# An antibody Fv against the sheet and loop of ribosomal protein bS6

The binder covers two neighbouring surfaces of its target: a β-sheet face bearing aliphatic and aromatic side chains, and a loop that mixes hydrophobic residues with lysines. The target is bS6, a protein of the small ribosomal subunit, here from Deferribacterales.

Target sequence: MRVYETLFIVKPDLSQEDANKVFEQFKELIVKHNGKILHEEVWGKKTLAYKIQKFSEGYYFLINFEAEADFPKELERRFRLNESVIRFIVIKIDGKKFKLRNQPKKEETTPEEPKETVEEAKNEE

Starting Fv: VH: EVQLVQSGAEVKKPGSSVKVSCKASGGSSRFYLISWVRQAPGQGLEWMGVIFIVYGSTNYAQKFQGRVTITADESTSTAYMELSSLRSEDTAVYYCARNEFFIAPVDSWGQGTLVTVSS VL: NFMLTQPHSVSESPGKTVTISCTRSSGSIDDDWVQWYQQRPGSAPTTVIYEDNKRFSGVPDRFSGSIDSSSNSASLTISGLKTEDEADYYCQSFDESDSAAVFGGGTKLTVL

Predicted starting complex, target first:
């Protein structure tokens, strides 16, 4: 079991409720594959740094989770298939750094990244 | 409030490599991008690539694909740009630039690093 | 893949208004935001305009940005010109297909 972080963006033309359903679907996917949710954040609708598919904003979601080493590839595959997800990143992180970061309480968090990088969807900057 | 401080000027021979550093200080969010932009003498700005510093994910301009490598040390808030197989036309001032991931404006530029490639 | 074309130079007298154009060669200027940067001689660039028409912190309100979809262009307008506005100005946008920033060629503004 290894610690991962995903940050993904959902289309802005959904309601917050429908965007949250997409978020729940991916949390359920993680658990279904014997993963464990360690931390989650809902950032709401935010402006993008640049337009994606002509959208200027999107719903941001962050999940820290434990999973088997072969699961991040499946998660990325499922992100690519979901028409509501316009951008994603999945990164292996250092579990010690994750525990240290998630003690402070902030509206916007500061997760650490592992040295291993997982590629984003074709729409990534 | 955000400051970017770059490493000092370098003189390099053709065929060698250069690695320029860019240290960020200030700012409230770890979710930021560092872009690298160069400017040859008397010329315009040329985008080279970008790193999402906390995750280490990168993208490079096609012109530099295969010659440029952008890396980061998130623990020191430092990005690095390495350009290999240097040629005289790589003589330029190299800038780093920062923006938060969720906001379009570049909010800080480094002071620039002159790299001179000569025999 | 597109280019952003700017005039090589423009000049105008103090107190007057100048407009610097930035024309996108293919696709639509509306496909992504346009930023504007100022660069004084010997200095790093600084942000003037972002998201087409928003002024960066500390930029005087005599600087404004606009988009003209019909001519597929962006414009930087500087009213009440001052000698300190003499600089090079760059537009910049983003090419989603390449995930790459695109800069215009730059415009030298002379205040006579």
């Amino acid at each position: 079991m290894r610690v991962y972080e995903t940050l993904f963006i959902v289309k802005p033309d959904l309601s917050q409720e429908d965007a949250n359903k997409v978020f729940e679907q991916f949390k359920e996917l993680i658990v279904k594959h014997n993963g464990k949710i360690l931390h989650e954040e809902v950032w709401g609708k935010k402006t993008l740094a640049y337009k994606i598919q002509k959208f200027s904003e999107g719903y941001y979601f962050l999940i820290n989770f434990e999973a088997e080493a072969d699961f991040p590839k499946e998660l990325e595959r499922r992100f690519r298939l979901n028409e509501s997800v316009i951008r994603f990143i999945v990164i292996k992180i250092d579990g010690k750094k994750f525990k240290l970061r998630n003690q402070p309480k902030k509206e916007e968090t500061t997760p650490e990244e592992p040295k291993e990088t997982v590629e984003e969807a074709k729409n990534e900057e | 409030e955000v400051q970017l401080v770059q490493s000092g000027a370098e003189v390099k021979k053709p065929g060698s490599s250069v690695k320029v550093s860019c240290k960020a200080s200030g700012g409230s969010s770890r979710f930021y991008l560092i872009s690298w932009v160069r400017q040859a003498p008397g010329q315009g700005l040329e985008w080279m690539g970008v790193i999402f510093i906390v995750y280490g994910s990168t993208n490079y301009a096609q012109k530099f694909q295969g010659r440029v490598t952008i890396t980061a040390d998130e623990s020191t808030s430092t990005a690095y740009m390495e350009l290999s197989s240097l040629r005289s036309e790589d003589t330029a001032v190299y800038y780093c630039a920062r923006n938060e991931f969720f906001i379009a404006p570049v909010d800080s530029w480094g002071q620039g690093t002159l790299v001179t490639v000569s025999s | 893949n597109f280019m952003l074309t700017q005039p090589h130079s423009v000049s105008e007298s103090p107190g007057k208004t100048v407009t610097i154009s930035c024309t996108r060669s293919s696709g639509s200027i509306d496909d992504d935001w346009v930023q504007w940067y100022q660069q004084r001689p010997g200095s790093a660039p600084t942000t003037v305009i972002y998201e087409d028409n928003k002024r960066f912190s500390g930029v005087p309100d005599r600087f404004s940005g606009s988009i003209d979809s019909s001519s597929n262009s962006a414009s930087l307008t500087i009213s009440g010109l001052k000698t300190e506005d003499e600089a090079d100005y760059y537009c910049q946008s983003f090419d989603e297909s390449d995930s790459a920033a695109v800069f215009g060629g730059g415009t030298k503004l002379t205040v006579l």

Nothing here is measured at the bench, and every structure and outcome is a computed prediction. Numbering runs sequentially along each chain. Binder residues are marked VH or VL, and unmarked residues belong to the target.

At the start, VH lies across the sheet, setting aromatic rings against Leu7, Trp43, Tyr60, Ile89 and Ile91. VL follows the stretch from Thr47 to Ser56. Each step alters the current lead, meaning the best design so far.

## Contacts across the sheet and loop

Step 1 combines VH Leu33Pro/Val50Phe with VL Glu96Tyr and is predicted to destabilize the complex severely. Beforehand, VL Glu96 rests against Ile52 and hydrogen-bonds to the backbone of Gln53, while neither VH residue has a lasting target contact. The variant cannot be placed reliably, so its contacts are unknown. The VH changes may disturb the antibody's own fold, but the effects cannot be separated. The starting design remains the current lead.

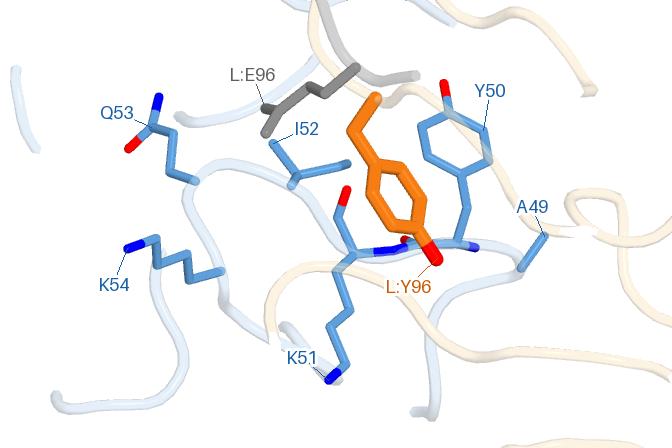
VL Glu96Tyr is overlaid on the earlier pose near Ile52 and Gln53, with the old side chain gray, the new one orange and target residues blue. Here and below, any dashes link polar atoms that lie close in one sampled model; the description keeps to bonds found in a majority of the models.

Step 2, VH Phe31Thr/Phe102Met with VL Asp32Glu, is predicted to weaken binding sharply. In the current lead, both VH phenylalanines lie against Trp43, VH Phe102 also meets Tyr60, and VL Asp32 hydrogen-bonds to the backbone of Lys51. No dependable binding geometry emerges afterwards. Stripping two rings from Trp43 at once is a plausible cause, and the changes are dropped.

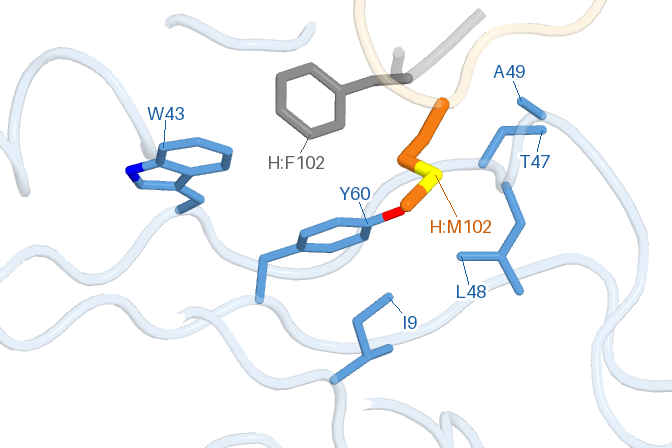
VH Phe102Met is shown with Trp43, Ala49 and Tyr60.

Step 3 brings VH Tyr55Gln/Asn99Ile and VL Trp33Asp, which are predicted to destabilize the complex. VH Tyr55 normally hydrogen-bonds to Glu5 and covers Leu7, Ile89 and Ile91. VL Trp33 spreads over Thr47, Ala49, Tyr50, Lys51 and Ser56, whereas VH Asn99 only grazes Ala49. The variant's position is uncertain, but smaller polar side chains probably cannot replace those broad rings. The current lead stands.

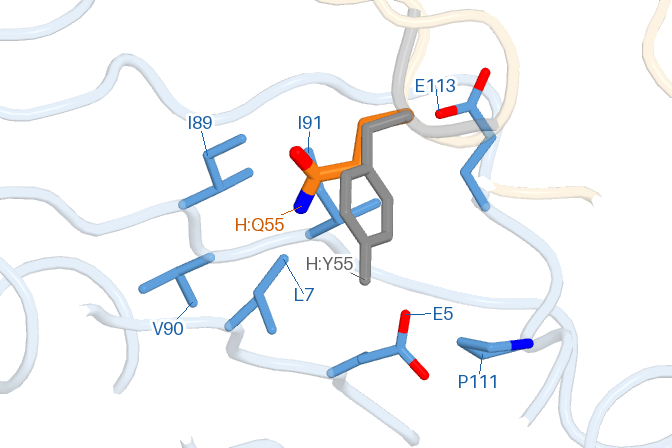
VH Tyr55Gln is laid onto the earlier pose beside Glu5, Leu7, Ile89 and Ile91.

In step 4, VH Arg30Tyr with VL Asp32Glu is predicted to weaken binding greatly. Tyrosine cannot keep the salt bridge from VH Arg30 to Glu5, although it removes a positive charge near Arg101. The longer VL glutamate may also fit poorly against the Lys51 backbone. With no trustworthy pose, both explanations stay open, and neither change is kept.

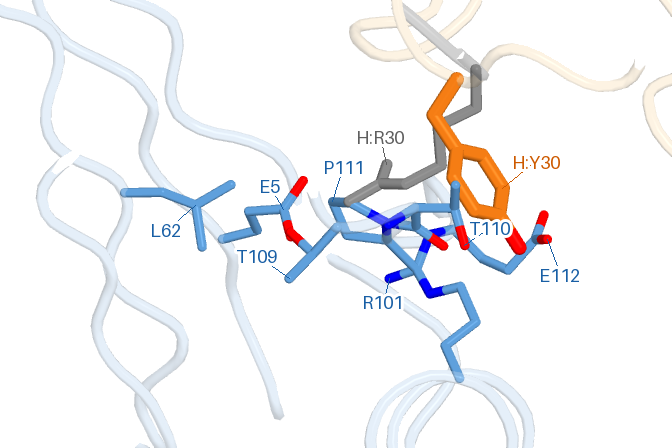
VH Arg30Tyr is superimposed on the earlier pose near Glu5 and Arg101.

## The loop around Ala49 and Lys51

Step 5 makes one change, VL Asp32Asn, and is predicted to strengthen binding. Asparagine preserves both the packing against Lys51 and the bond to its backbone, and it also reaches Tyr50. A neutral amide of aspartate's size seems to suit a site where the polar partner is backbone. The binder shifts: VH Phe101 loses its backbone bond to Ala49 and, along with VH Phe31, meets Pro114 in the target's C-terminal tail. That highly charged tail is probably flexible, so its contacts deserve caution. This variant becomes the current lead.

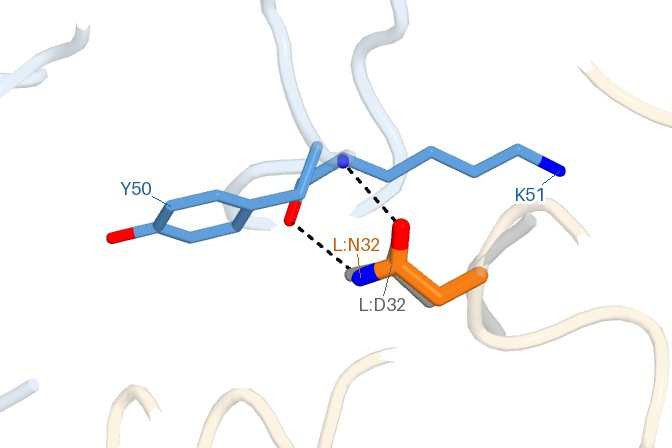
VL Asp32Asn appears beside Tyr50 and Lys51.

Step 6, VH Ala104Pro, leaves predicted binding essentially unchanged. The alanine only brushes Ala49. Proline settles against Thr47, while VH Phe102 loses contact with Pro114. The gain and loss may cancel, and the change is not carried forward.

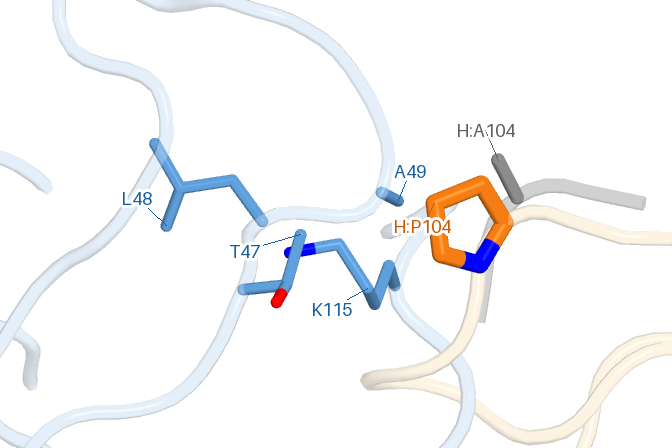
VH Ala104Pro is drawn with Thr47, Leu48 and Ala49.

Step 7 joins VH Ile103Leu to VL Asp31Glu/Glu51Leu and is predicted to destabilize the complex. Where VH Ile103 hardly reaches Ala49, leucine makes a backbone bond to it and contacts Leu48 and Tyr50. VL Leu51 newly meets Thr47, and VL position 31 stays marginal to Lys51. However, the binder moves, and the losses include the contacts of VH Phe101 with Leu7 and Pro114. Gains on the loop may therefore come at a greater cost elsewhere. The current lead is retained.

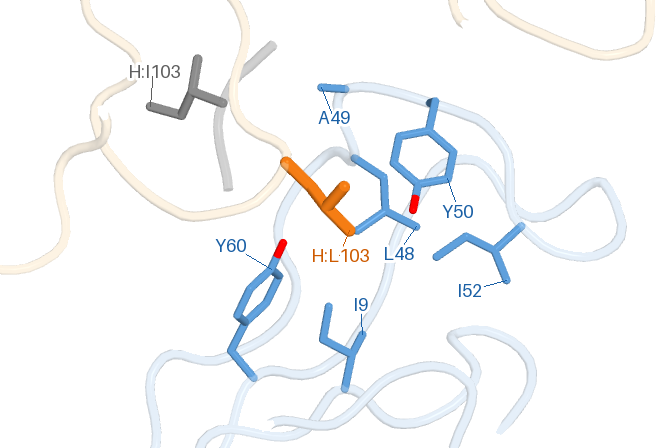
VH Ile103Leu is shown near Leu48, Ala49 and Tyr50, with the old binder laid onto the new pose.

## The sheet face and the neighbouring tail

Step 8 pairs VH Phe31Leu with VL Glu96Leu, and binding is predicted to weaken drastically. In the current lead, VH Phe31 touches Trp43 and the tail from Glu112 to Lys115, while VL Glu96 holds Ile52 and the Gln53 backbone. The variant has no reliable pose. Leucine offers neither a flat ring nor a hydrogen-bonding side chain, so either loss could matter. Both changes are discarded.

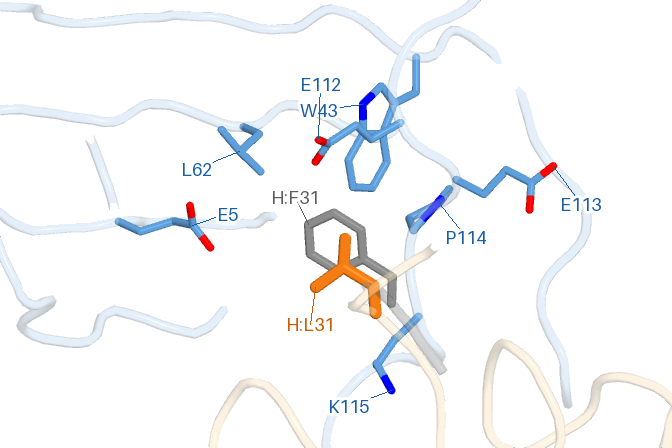
VH Phe31Leu is overlaid on the earlier pose with Trp43, Leu62 and Pro114.

Step 9, VH Ser29Tyr/Tyr55Phe/Ile103Trp, is predicted to destabilize the complex heavily. Phenylalanine lacks the hydroxyl with which VH Tyr55 can bond to Glu5. VH Ser29 and VH Ile103 only skim Glu113 and Ala49, respectively, but light contact need not mean room for a large ring. These remain guesses because the variant's placement is unresolved, and the current lead stays.

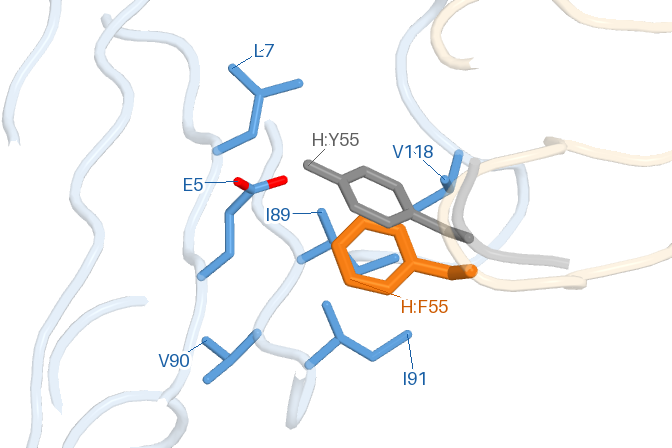
VH Tyr55Phe is placed on the earlier pose beside Glu5, Ile89 and Ile91.

## The surface beneath CDR-H3 and CDR-L3

Step 10 introduces VH Ile103Gly, which is predicted to stabilize the complex. In place of isoleucine's faint contact with Ala49, glycine forms backbone hydrogen bonds with Thr47, Pro114 and Lys115. The pose adjusts, and VH Phe31 and VH Phe101 give up some tail contacts. Removing the side chain probably lets the backbone bend and approach more closely, which is consistent with the poorer variants carrying leucine or tryptophan here. Glycine enters the current lead.

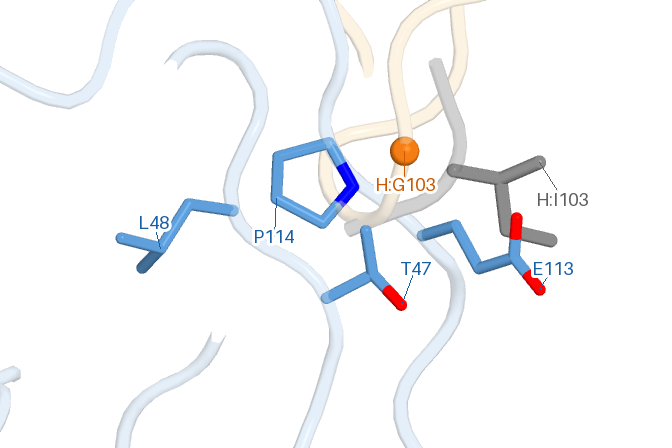
VH Ile103Gly is shown with Thr47, Leu48, Glu113 and Pro114.

In step 11, VH Phe102Thr with VL Ser99Glu is predicted to strengthen binding greatly. Threonine keeps the ring's contacts with Trp43, Lys46 and Tyr60 but drops those with Glu113 and Pro114. VL position 99 trades a hydrogen bond to Glu119 for a like charge near Glu120, and the shifted binder brings VH Phe52 onto Ile89. These contacts do not readily explain so large a gain. Both changes are carried forward.

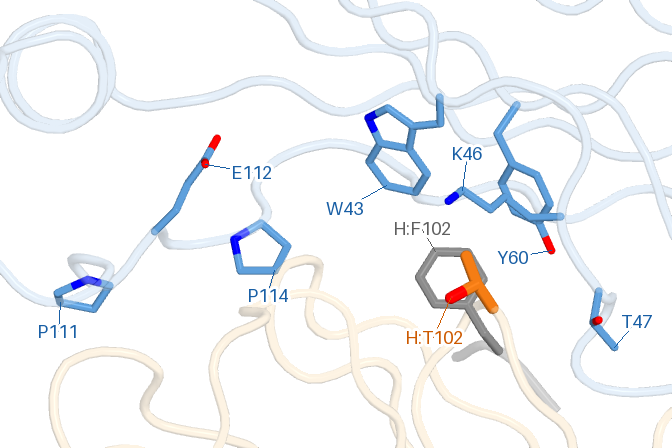
VH Phe102Thr appears among Trp43, Lys46 and Tyr60.

Step 12, VH Ser57Lys/Phe101Tyr/Ala104Pro, is predicted to stabilize the complex. VH position 57 moves from Val118 in the tail to Ile89 on the sheet. VH Tyr101 keeps Leu7 and Tyr60, loses Ile9, hydrogen-bonds to Arg87 and regains the backbone bond to Ala49. VH Pro104, like the alanine, makes only glancing contact. As the pose shifts, VL Glu99 forms a salt bridge with Arg87 and VH Phe31 leaves Leu7. Polar partners for Arg87 may explain the gain, though no single change can be credited. All three join the current lead.

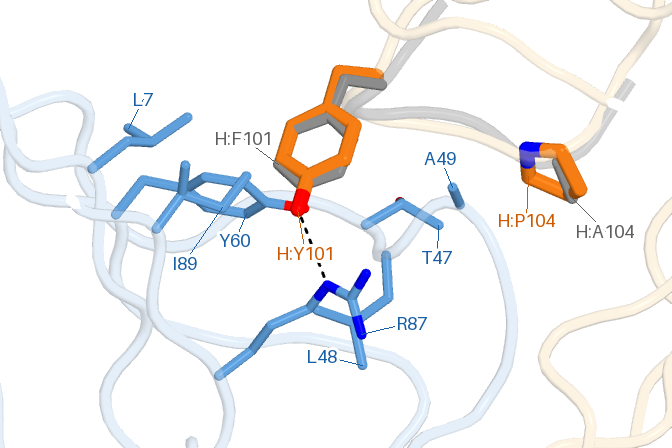
VH Phe101Tyr/Ala104Pro is drawn with Leu7, Ala49, Tyr60 and Arg87.

Step 13 combines VH Pro104Ala with VL Phe94Tyr/Ala101Val and is predicted to weaken binding severely. Beforehand, VL Phe94 lies against Tyr50, VL Ala101 has no persistent target contact, and VH Pro104 skims Thr47 to Ala49. The variant yields no credible pose. Since alanine and proline behave alike in step 6, crowding by the larger VL side chains seems the likelier cause. The changes are set aside.

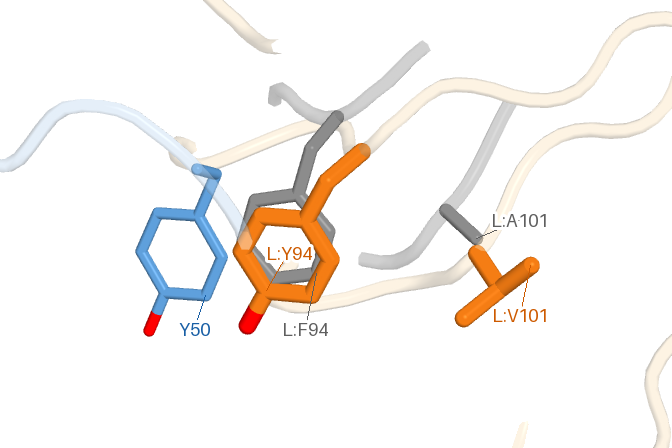
VL Phe94Tyr/Ala101Val is shown with Tyr50.

Step 14, the reversal VH Thr102Phe, is predicted to destabilize the complex. Either residue touches Trp43, Lys46 and Tyr60, although with phenylalanine the binder shifts and VH Phe31 regains Leu7. This comparison isolates a preference for threonine that the contacts alone do not explain. Perhaps the smaller side chain lets the binder seat better. Threonine stays.

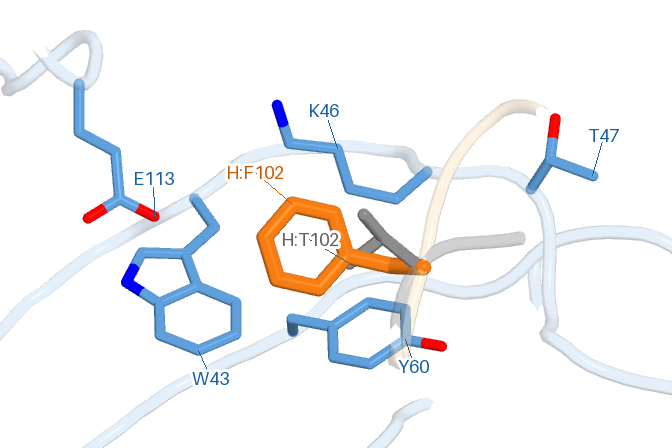
VH Thr102Phe is drawn beside Trp43, Lys46 and Tyr60.

## The interface as a whole

The best design is the one from step 12, which is predicted to bind far more strongly than the start. It carries VH Ser57Lys/Phe101Tyr/Phe102Thr/Ile103Gly/Ala104Pro and VL Asp32Asn/Ser99Glu, and its interface is modelled with confidence.

Final Fv: VH: EVQLVQSGAEVKKPGSSVKVSCKASGGSSRFYLISWVRQAPGQGLEWMGVIFIVYGKTNYAQKFQGRVTITADESTSTAYMELSSLRSEDTAVYYCARNEYTGPPVDSWGQGTLVTVSS VL: NFMLTQPHSVSESPGKTVTISCTRSSGSIDDNWVQWYQQRPGSAPTTVIYEDNKRFSGVPDRFSGSIDSSSNSASLTISGLKTEDEADYYCQSFDESDEAAVFGGGTKLTVL

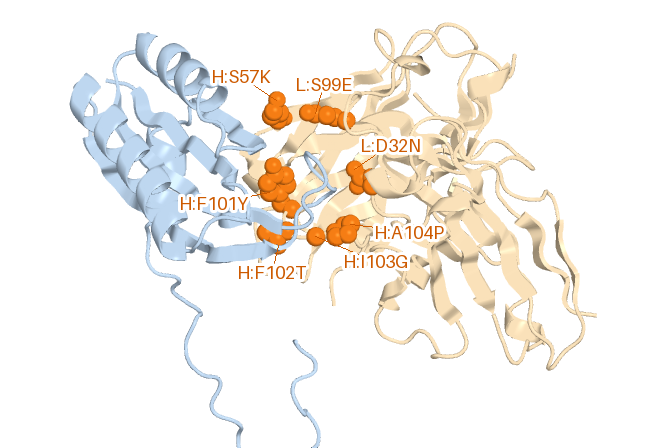
The whole final complex shows the target in pale blue and the binder in pale orange, with side chains that differ from the start as orange spheres.

On the sheet, the predictions favor aromatic cover with polar partners for the charged residues. VH Phe31 sits on Trp43 and Leu62, VH Phe52 and VH Tyr55 on Leu7 and Ile89, and VH Tyr101 on Leu7 and Tyr60. The tyrosines also bond to Glu5 and Arg87, respectively, and VL Glu99 complements Arg87. On the loop, they favor the rings of VL Trp33 and VL Phe94 around Tyr50, hydrogen bonds from VL Asn32 and VL Glu96 to the target backbone, and an acid at VL position 31 facing Lys54.

The preferences best supported by single changes are a neutral amide at VL position 32, compact threonine at VH position 102 and glycine at VH position 103. Combined changes suggest, less certainly, that a design should avoid removing the rings at VH positions 31 and 55 or VL position 33, replacing VL Glu96, or adding bulk where the binder makes little contact. Tail contacts are a doubtful foundation, since they come and go between poses and none features in the final predicted interface.